# An antibody Fv against Mytilus L-dopachrome isomerase

The binder covers a surface of Mytilus L-dopachrome isomerase formed by two helical stretches and their neighbouring loops, with a mix of charged, polar and hydrophobic side chains.

Target sequence: MCEQNYIEGGSKGQRFCPTLCIHMSFRSSHLCFVYSMPKIIIHTNIKNEDIPDDFEEKVAQKVSDVVGYPIEIIYVSVTPGDRMIHNGSRDPMAFVDIDTALKFNEEVNPGYTVKFQEFFTKALNIPLSRLVLHYHDAKVSDYGVYRRAPEYKHEQYFSQ

Starting Fv: VH: QVQLVQSGAEVKKPGASVKVSCKASGYDFIIHIIHWVRQAPGQGLEWMGWIFPLFGIANYAQKVQGRVTMTADTSTSTAYMDLRSLRSDDTAVYYCARLEPPINILVWGQGTTVTVSS VL: DIVMTQTPLSLSVTPGQPASISCKSSQSLEYIDGETYLYWYLQKPGQPPQLLIYEVSNRASGVPDRFSGSGSGTDFTLKISRVEAEDVGIYYCMQYWKQLLTFGQGTKVEIK

A model of the two together, with the target as the first chain:
């Protein structure tokens, strides 16, 4: 029986009901295998020993708070000691690439920039002129990430 | 404009379940956390948990852990809070609220009154 | 688990006089990202809560300047410099930490 009958206007109900629901369900299942995962990649010429030990954790928390994604899905990578130059100077500087789905556009990015500029300049002790933030608004379909079933509990994830 | 419209009032008997809906509009539903908060008559606000629709990830307050399930239907932009094994002290107004980054303020639904009585 | 404790739980104020509400947390709200996510909400009868103050001391849009927030660490205060009839309701402090929300018990403010 077509529970998915859509009540397709009675006159046409049967012709759309079971086949359309199955097709839509099948196509929806395909979309469930593609995730958007917030990914932050930081390149800096600051040496590894000069980066605070908790820097990656602080970055993950800051991105979670500013962008609104749960911290448990955020990936952070820091590459210290890079060869970098800007305006003829090799003074401390950083590139911060922030890659998320559906969170970046010209209306919202200025608000994010205020928060991230304040955080990164303080955390890395660099001037604003030597920090670059690059927002990447990736599509959900651009990622292949394995995820557990929806019943995943917060305590199990964060206590590990 | 951002809007959260909740389902209507419910009257339930002890031991039953209730499922409150919260239909969102005016923003991108799948990438924003929805919180659930309840308020018993004459009492303060009590956080119940949140759902992140994109991944179906939920987090529940310890007090309701095991009795609550929060889900989201991204095709209808609707969040659901299902509370089972109802007790009289579950009588409350249930709110959904959207956390709005980057300053993380809450935009509230109108509330749904759930009354649990014999 | 963070516990938010408000004092007093009830205030009766003569119109035009100041009011002060304390909110204390069981642990520091200075998060590892350097922010303090402490908020003040006013709930009028039959309405959902409405925002007054975000991030300790910032007034939300449309909130009169007679409302001010202050504090750091574990101790926070909402002040109303001159209480008006429209200020009646229940005031809640709220903290946000790792997507968890915690509310104080509420402070009922009435006109005497």
């Amino acid at each position: 029986m077509c529970e998915q009958n859509y009540i397709e206007g009675g006159s046409k109900g049967q012709r759309f009901c079971p086949t359309l629901c199955i097709h839509m369900s099948f196509r929806s299942s395909h979309l469930c295998f593609v995730y958007s995962m917030p990914k932050i990649i930081i390149h800096t010429n600051i040496k590894n020993e000069d980066i605070p030990d908790d820097f990656e954790e602080k970055v993950a928390q800051k991105v979670s708070d500013v962008v609104g994604y749960p911290i448990e899905i955020i990936y952070v990578s820091v590459t210290p000691g890079d060869r970098m130059i800007h305006n003829g100077s090799r003074d401390p500087m950083a590139f911060v690439d922030i890659d998320t789905a559906l969170k970046f556009n010209e209306e919202v990015n200025p608000g994010y920039t205020v928060k991230f500029q304040e955080f990164f300049t303080k955390a890395l002790n660099i001037p604003l002129s030597r920090l670059v933030l690059h927002y990447h608004d990736a599509k959900v379909s651009d990622y292949g990430v394995y995820r557990r079933a929806p019943e995943y509990k917060h305590e199990q994830y964060f206590s590990q | 404009q951002v809007q959260l419209v909740q389902s209507g009032a419910e009257v339930k008997k002890p031991g039953a379940s209730v499922k409150v809906s919260c239909k969102a509009s005016g923003y991108d539903f799948i990438i924003h956390i929805i919180h659930w908060v309840r308020q018993a008559p004459g009492q303060g606000l009590e956080w119940m948990g949140w759902i992140f629709p994109l991944f179906g990830i939920a987090n529940y307050a310890q007090k309701v852990q095991g009795r609550v399930t929060m889900t989201a239907d991204t095709s209808t932009s609707t969040a659901y809070m299902d509370l089972r094994s109802l007790r009289s002290d579950d009588t409350a107004v249930y709110y959904c609220a959207r956390l709005e980054p980057p300053i993380n303020i809450l935009v509230w639904g109108q509330g749904t009154t759930v009354t649990v009585s014999s | 688990d963070i516990v938010m404790t408000q004092t007093p739980l009830s205030l009766s104020v003569t119109p035009g006089q100041p009011a002060s509400i304390s909110c204390k947390s069981s642990q520091s709200l200075e998060y590892i990202d350097g922010e303090t996510y402490l908020y003040w909400y006013l709930q009028k009868p039959g309405q959902p809560p409405q925002l007054l103050i975000y991030e300790v001391s910032n007034r939300a849009s449309g909130v009169p300047d007679r409302f001010s927030g202050s504090g750091s660490g574990t101790d926070f205060t909402l002040k109303i410099s001159r209480v008006e009839a429209e200020d009646v309701g229940i005031y809640y402090c709220m903290q946000y930490w790792k997507q968890l929300l915690t509310f104080g018990q509420g402070t009922k403010v009435e006109i005497k």

All structures and effects on binding here come from computation, not experiment. Numbering is sequential along each chain, and binder residues are marked heavy-chain or light-chain.

## Heavy-chain CDR-H3 and light-chain CDR-L3

Round 1 tries heavy-chain P102→D, and the modelled interface deteriorates. The proline rests against target V66, Y112 and K115, whereas the aspartate variant cannot be placed reliably. A charge may suit this largely hydrophobic spot poorly, or the loop may need proline's rigidity. The starting design remains the current lead.

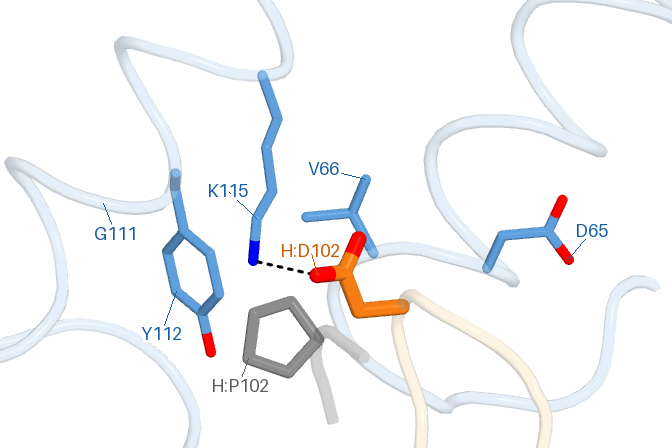
Heavy-chain P102→D, with the old side chain gray, the new one orange, and target D65, V66, G111, Y112 and K115 blue. Only one of the repeated predictions is pictured each time, with dashes for its possible hydrogen bonds; a bond that most other predictions lack is treated as absent in the text.

In round 2, light-chain Y96→F/K98→R is predicted to be harmless but brings no gain, and is not kept. Phenylalanine still lies against target D65 but lacks tyrosine's hydrogen bond to it. Lysine's packing on target Q61 gives way to glancing arginine contacts as the pose shifts. The hydroxyl seems dispensable, at least in this pairing.

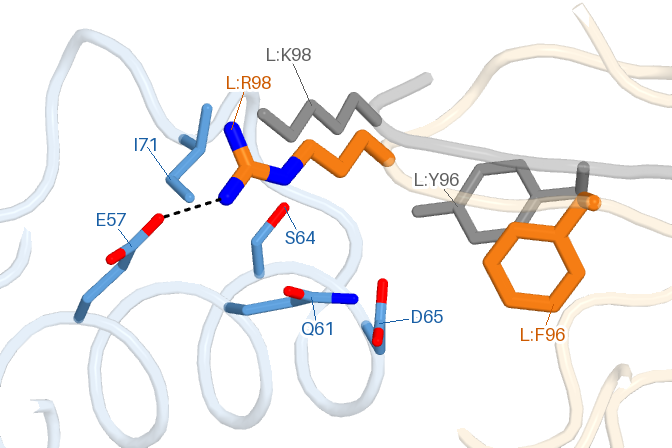
Light-chain Y96→F/K98→R beside target E57, Q61, S64, D65 and I71.

## Around target K103 and K115

Heavy-chain I31→G, in round 3, leaves the modelled interface about level and is set aside. Packing against target L102 and K103 disappears, while the backbone hydrogen bond to K103 survives. The isoleucine side chain therefore appears to contribute little here.

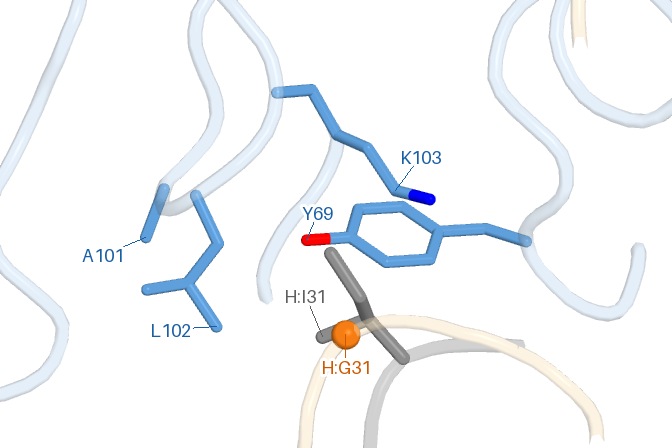
Heavy-chain I31→G with target Y69, A101, L102 and K103.

Round 4 brings light-chain E55→Q/Y96→N, which is predicted to be harmful and is dropped. In the current lead, the glutamate forms a salt bridge with target K115, and the tyrosine packs against and hydrogen-bonds to target D65. The variant yields no trustworthy pose, so the cost could lie in the lost charge, the lost ring or both.

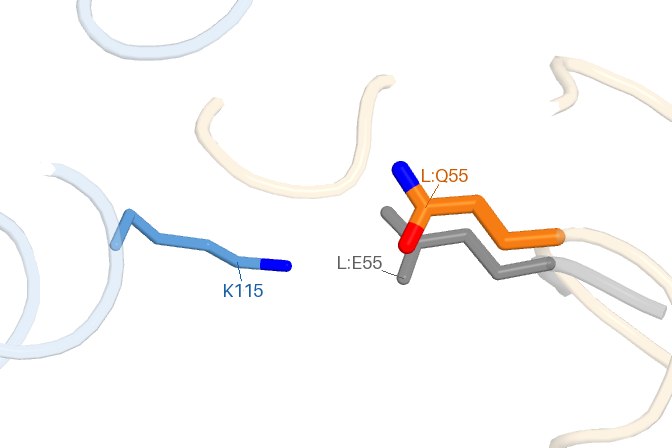
Light-chain E55→Q next to target K115.

With light-chain E35→D in round 5, the modelled interface improves. Glutamate pairs only with target K62, whereas aspartate, in a shifted pose, forms salt bridges with both K62 and K115. The shorter side chain plausibly holds its charge better between the lysines. Elsewhere, heavy-chain P101 trades target G68 for Y112, heavy-chain P102 gains target G111, and heavy-chain F55 leaves target Y35 and S36. This variant becomes the current lead.

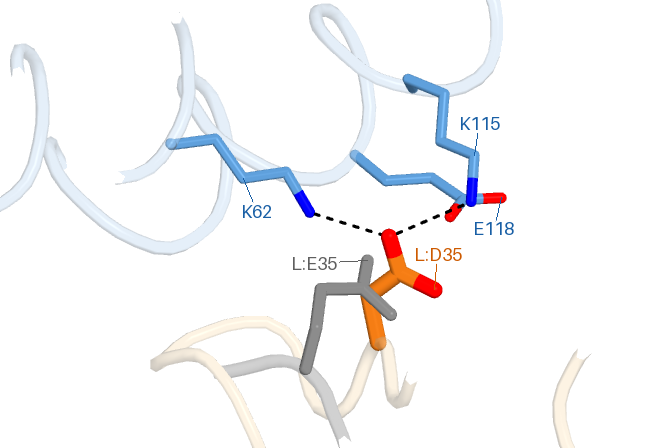
Light-chain E35→D among target K62, K115 and E118.

Round 6 makes heavy-chain I103→T, and the modelled interface deteriorates, so isoleucine stays. It only grazes target K115, and threonine finds no stable partner, so direct contacts explain little. The effect may be indirect: the pose moves, light-chain Y96 and Q99 lose hydrogen bonds to target D65, and heavy-chain I57 leaves target E72.

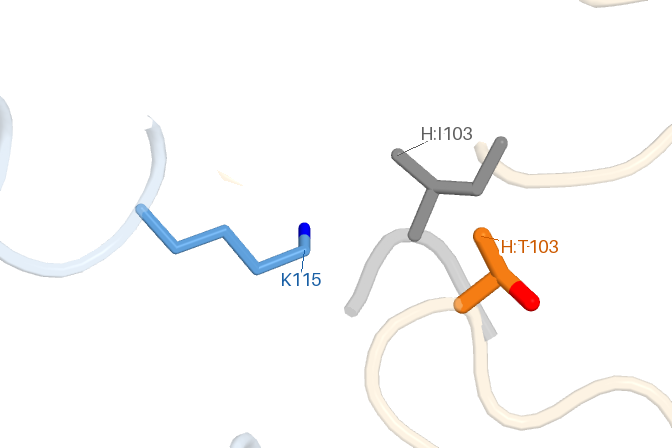
Heavy-chain I103→T near target K115.

## The target's D65–P70 stretch and its neighbours

Heavy-chain I33→Y, in round 7, is predicted to be helpful and joins the current lead. Isoleucine touches target P70 alone, while tyrosine covers G68 as well. Glycine leaves the backbone exposed, which probably suits a broad, flat ring. As the pose adjusts, heavy-chain F55 settles on target Y69 and P70, and heavy-chain P101 returns from target Y112 to G68.

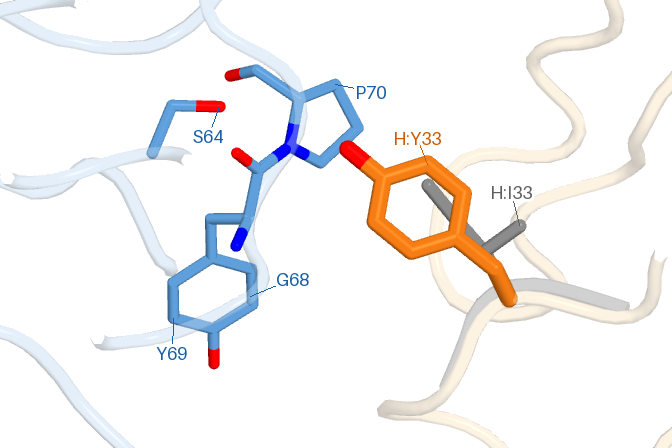
Heavy-chain I33→Y with target S64, G68, Y69 and P70, the old binder overlaid on the new pose.

Round 8 tests light-chain Y37→W, which makes little predicted difference and is not adopted. By now the tyrosine merely skims target K62, D65, V66 and K115, and tryptophan likewise just brushes D65 and K115. The larger ring apparently finds nothing more to hold.

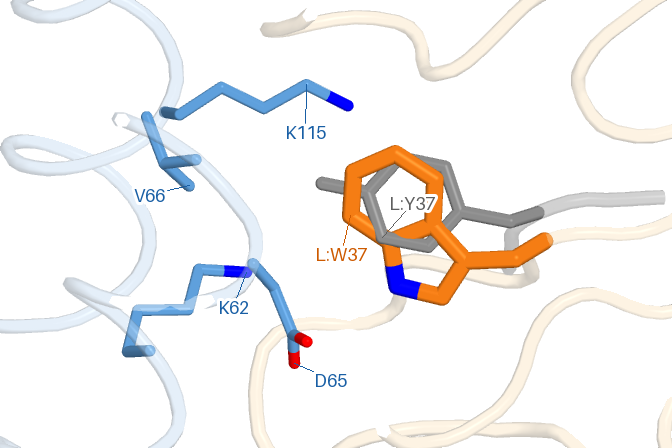
Light-chain Y37→W beside target K62, D65, V66 and K115.

After heavy-chain I31→Q in round 9, the modelled interface deteriorates, and the current lead stands. Glutamine keeps the contact with target L102 and the backbone hydrogen bond to K103, but no longer packs against K103. Glycine loses that packing without penalty in round 3, so the likelier cause is the long polar side chain or the accompanying shift in pose.

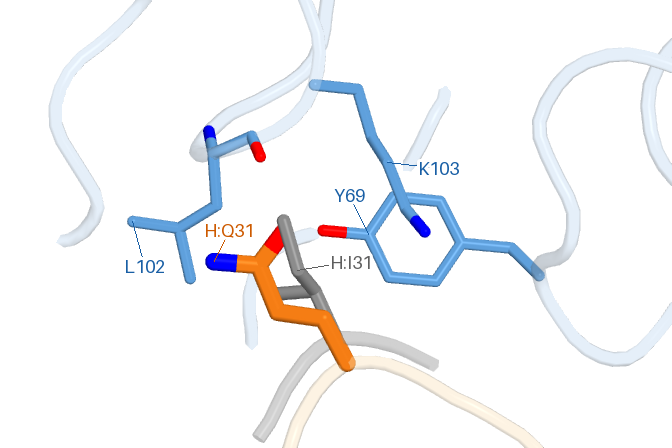
Heavy-chain I31→Q with target Y69, L102 and K103.

## Heavy-chain CDR-H1 and light-chain CDR-L1

Round 10 combines heavy-chain I30→T/light-chain I32→F, and the modelled interface improves. Both changes are carried forward. Threonine gives up isoleucine's contact with target P18 and makes no lasting replacement. Light-chain I32, by now against target F119, becomes a ring that also reaches K58, K122 and A123. Packing among aromatic, methyl and lysine methylene groups is a plausible source of the gain, though neither change is tested alone.

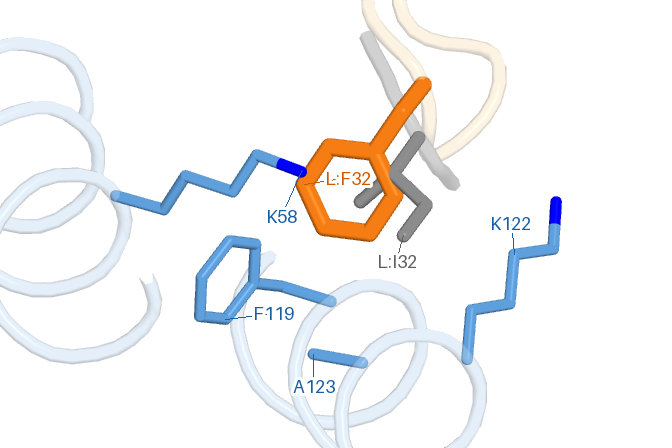
Light-chain I32→F among target K58, F119, K122 and A123.

In round 11, heavy-chain I31→Q/light-chain F32→I is predicted to be very harmful and is discarded. Glutamine hydrogen-bonds to target Y69 but loses isoleucine's packing on Y69 and K103. The light-chain isoleucine retains target K58 and F119 but not K122 or A123. Glutamine is already unfavourable alone, and the steeper drop here suggests, without proving, that removing the ring adds to the cost.

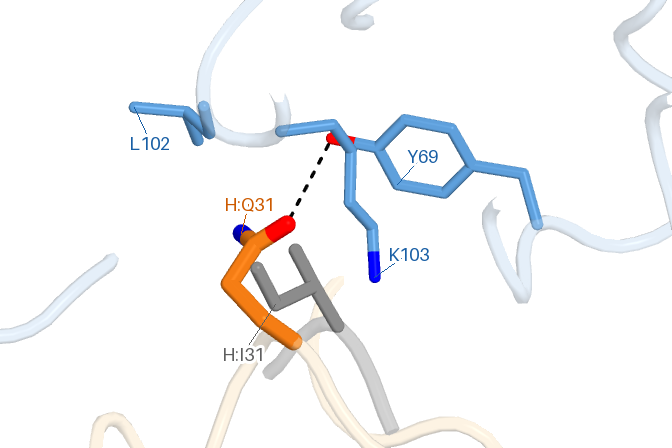
Heavy-chain I31→Q beside target Y69, L102 and K103.

## Along target Q61–P70 and F119–A123

Light-chain K98→H, in round 12, is predicted to be harmless, with no clear benefit. Histidine preserves lysine's packing against target Q61 and adds a hydrogen bond to it. That bond may simply replace one with water. The current lead keeps its lysine.

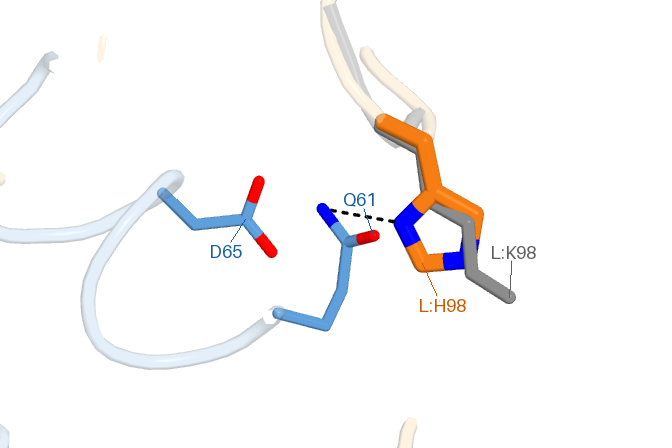
Light-chain K98→H with target Q61 and D65.

Round 13 applies heavy-chain Y33→I/light-chain Q99→N, and the modelled interface deteriorates sharply, so neither is kept. The tyrosine covers target G68 and P70 and by now hydrogen-bonds to the Y69 backbone, whereas isoleucine hardly reaches this loop. The glutamine bonds to target S64 and D65, but the shorter asparagine holds only S64. Round 7 suggests that losing tyrosine matters, while the asparagine's share is unresolved.

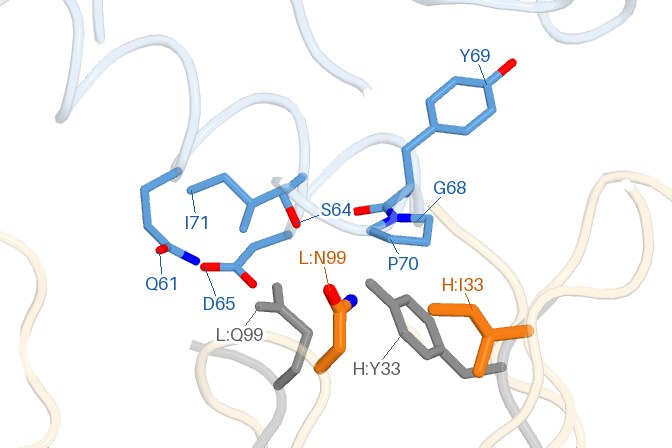
Heavy-chain Y33→I/light-chain Q99→N with target S64, D65, G68, Y69 and P70.

With light-chain G34→W in round 14, the modelled interface holds roughly steady, and glycine is retained. Glycine lies just within reach of target K122, while tryptophan packs against F119, K122 and A123. However, light-chain F32 loses target K122 and A123, and light-chain Y31 loses its hydrogen bond to target D65. The tryptophan and phenylalanine seem to compete for one patch.

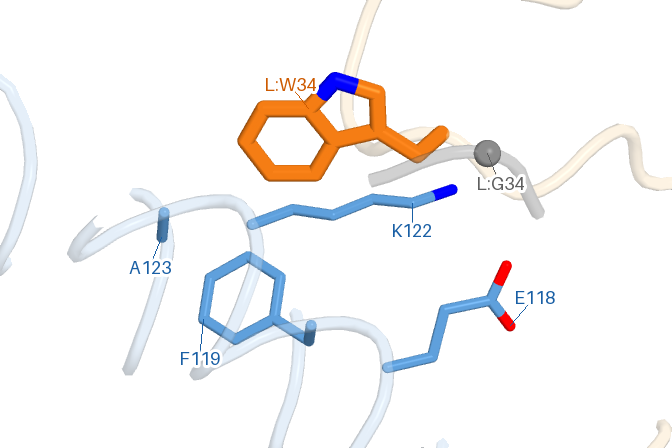
Light-chain G34→W beside target E118, F119, K122 and A123.

## The whole interface

The best design is the lead from round 10, carrying heavy-chain I30→T/I33→Y and light-chain I32→F/E35→D. It is predicted to be far better than the start, with moderate confidence in its modelled interface.

Final Fv: VH: QVQLVQSGAEVKKPGASVKVSCKASGYDFTIHYIHWVRQAPGQGLEWMGWIFPLFGIANYAQKVQGRVTMTADTSTSTAYMDLRSLRSDDTAVYYCARLEPPINILVWGQGTTVTVSS VL: DIVMTQTPLSLSVTPGQPASISCKSSQSLEYFDGDTYLYWYLQKPGQPPQLLIYEVSNRASGVPDRFSGSGSGTDFTLKISRVEAEDVGIYYCMQYWKQLLTFGQGTKVEIK

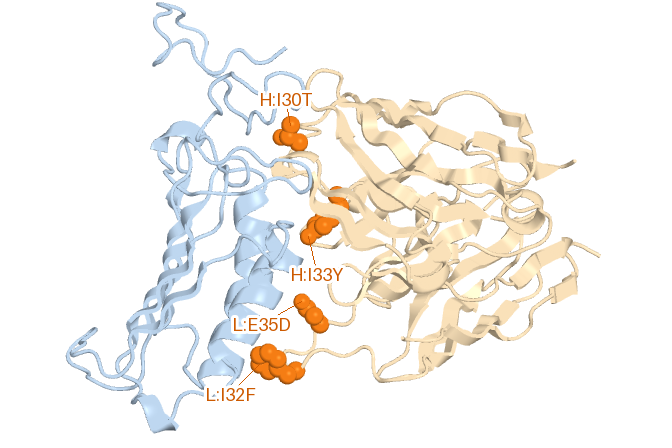
The final complex, with the target pale blue, the binder pale orange and side chains that differ from the start as orange spheres.

The predictions favor a tyrosine at heavy-chain 33 over target G68–P70, a short acid at light-chain 35 between target K62 and K115, and probably an aromatic ring at light-chain 32 against target F119, K122 and A123. They support keeping heavy-chain P102 on target V66 and Y112, with heavy-chain I103 beside it. Paired changes argue more tentatively for an acid at light-chain 55 facing target K115, and for a ring at light-chain 96 and a glutamine at light-chain 99 around target D65.

They disfavor aspartate at heavy-chain 102, threonine at heavy-chain 103 and glutamine at heavy-chain 31, each a polar replacement for a nonpolar residue. Tryptophan at light-chain 34 or 37 adds bulk with no predicted benefit.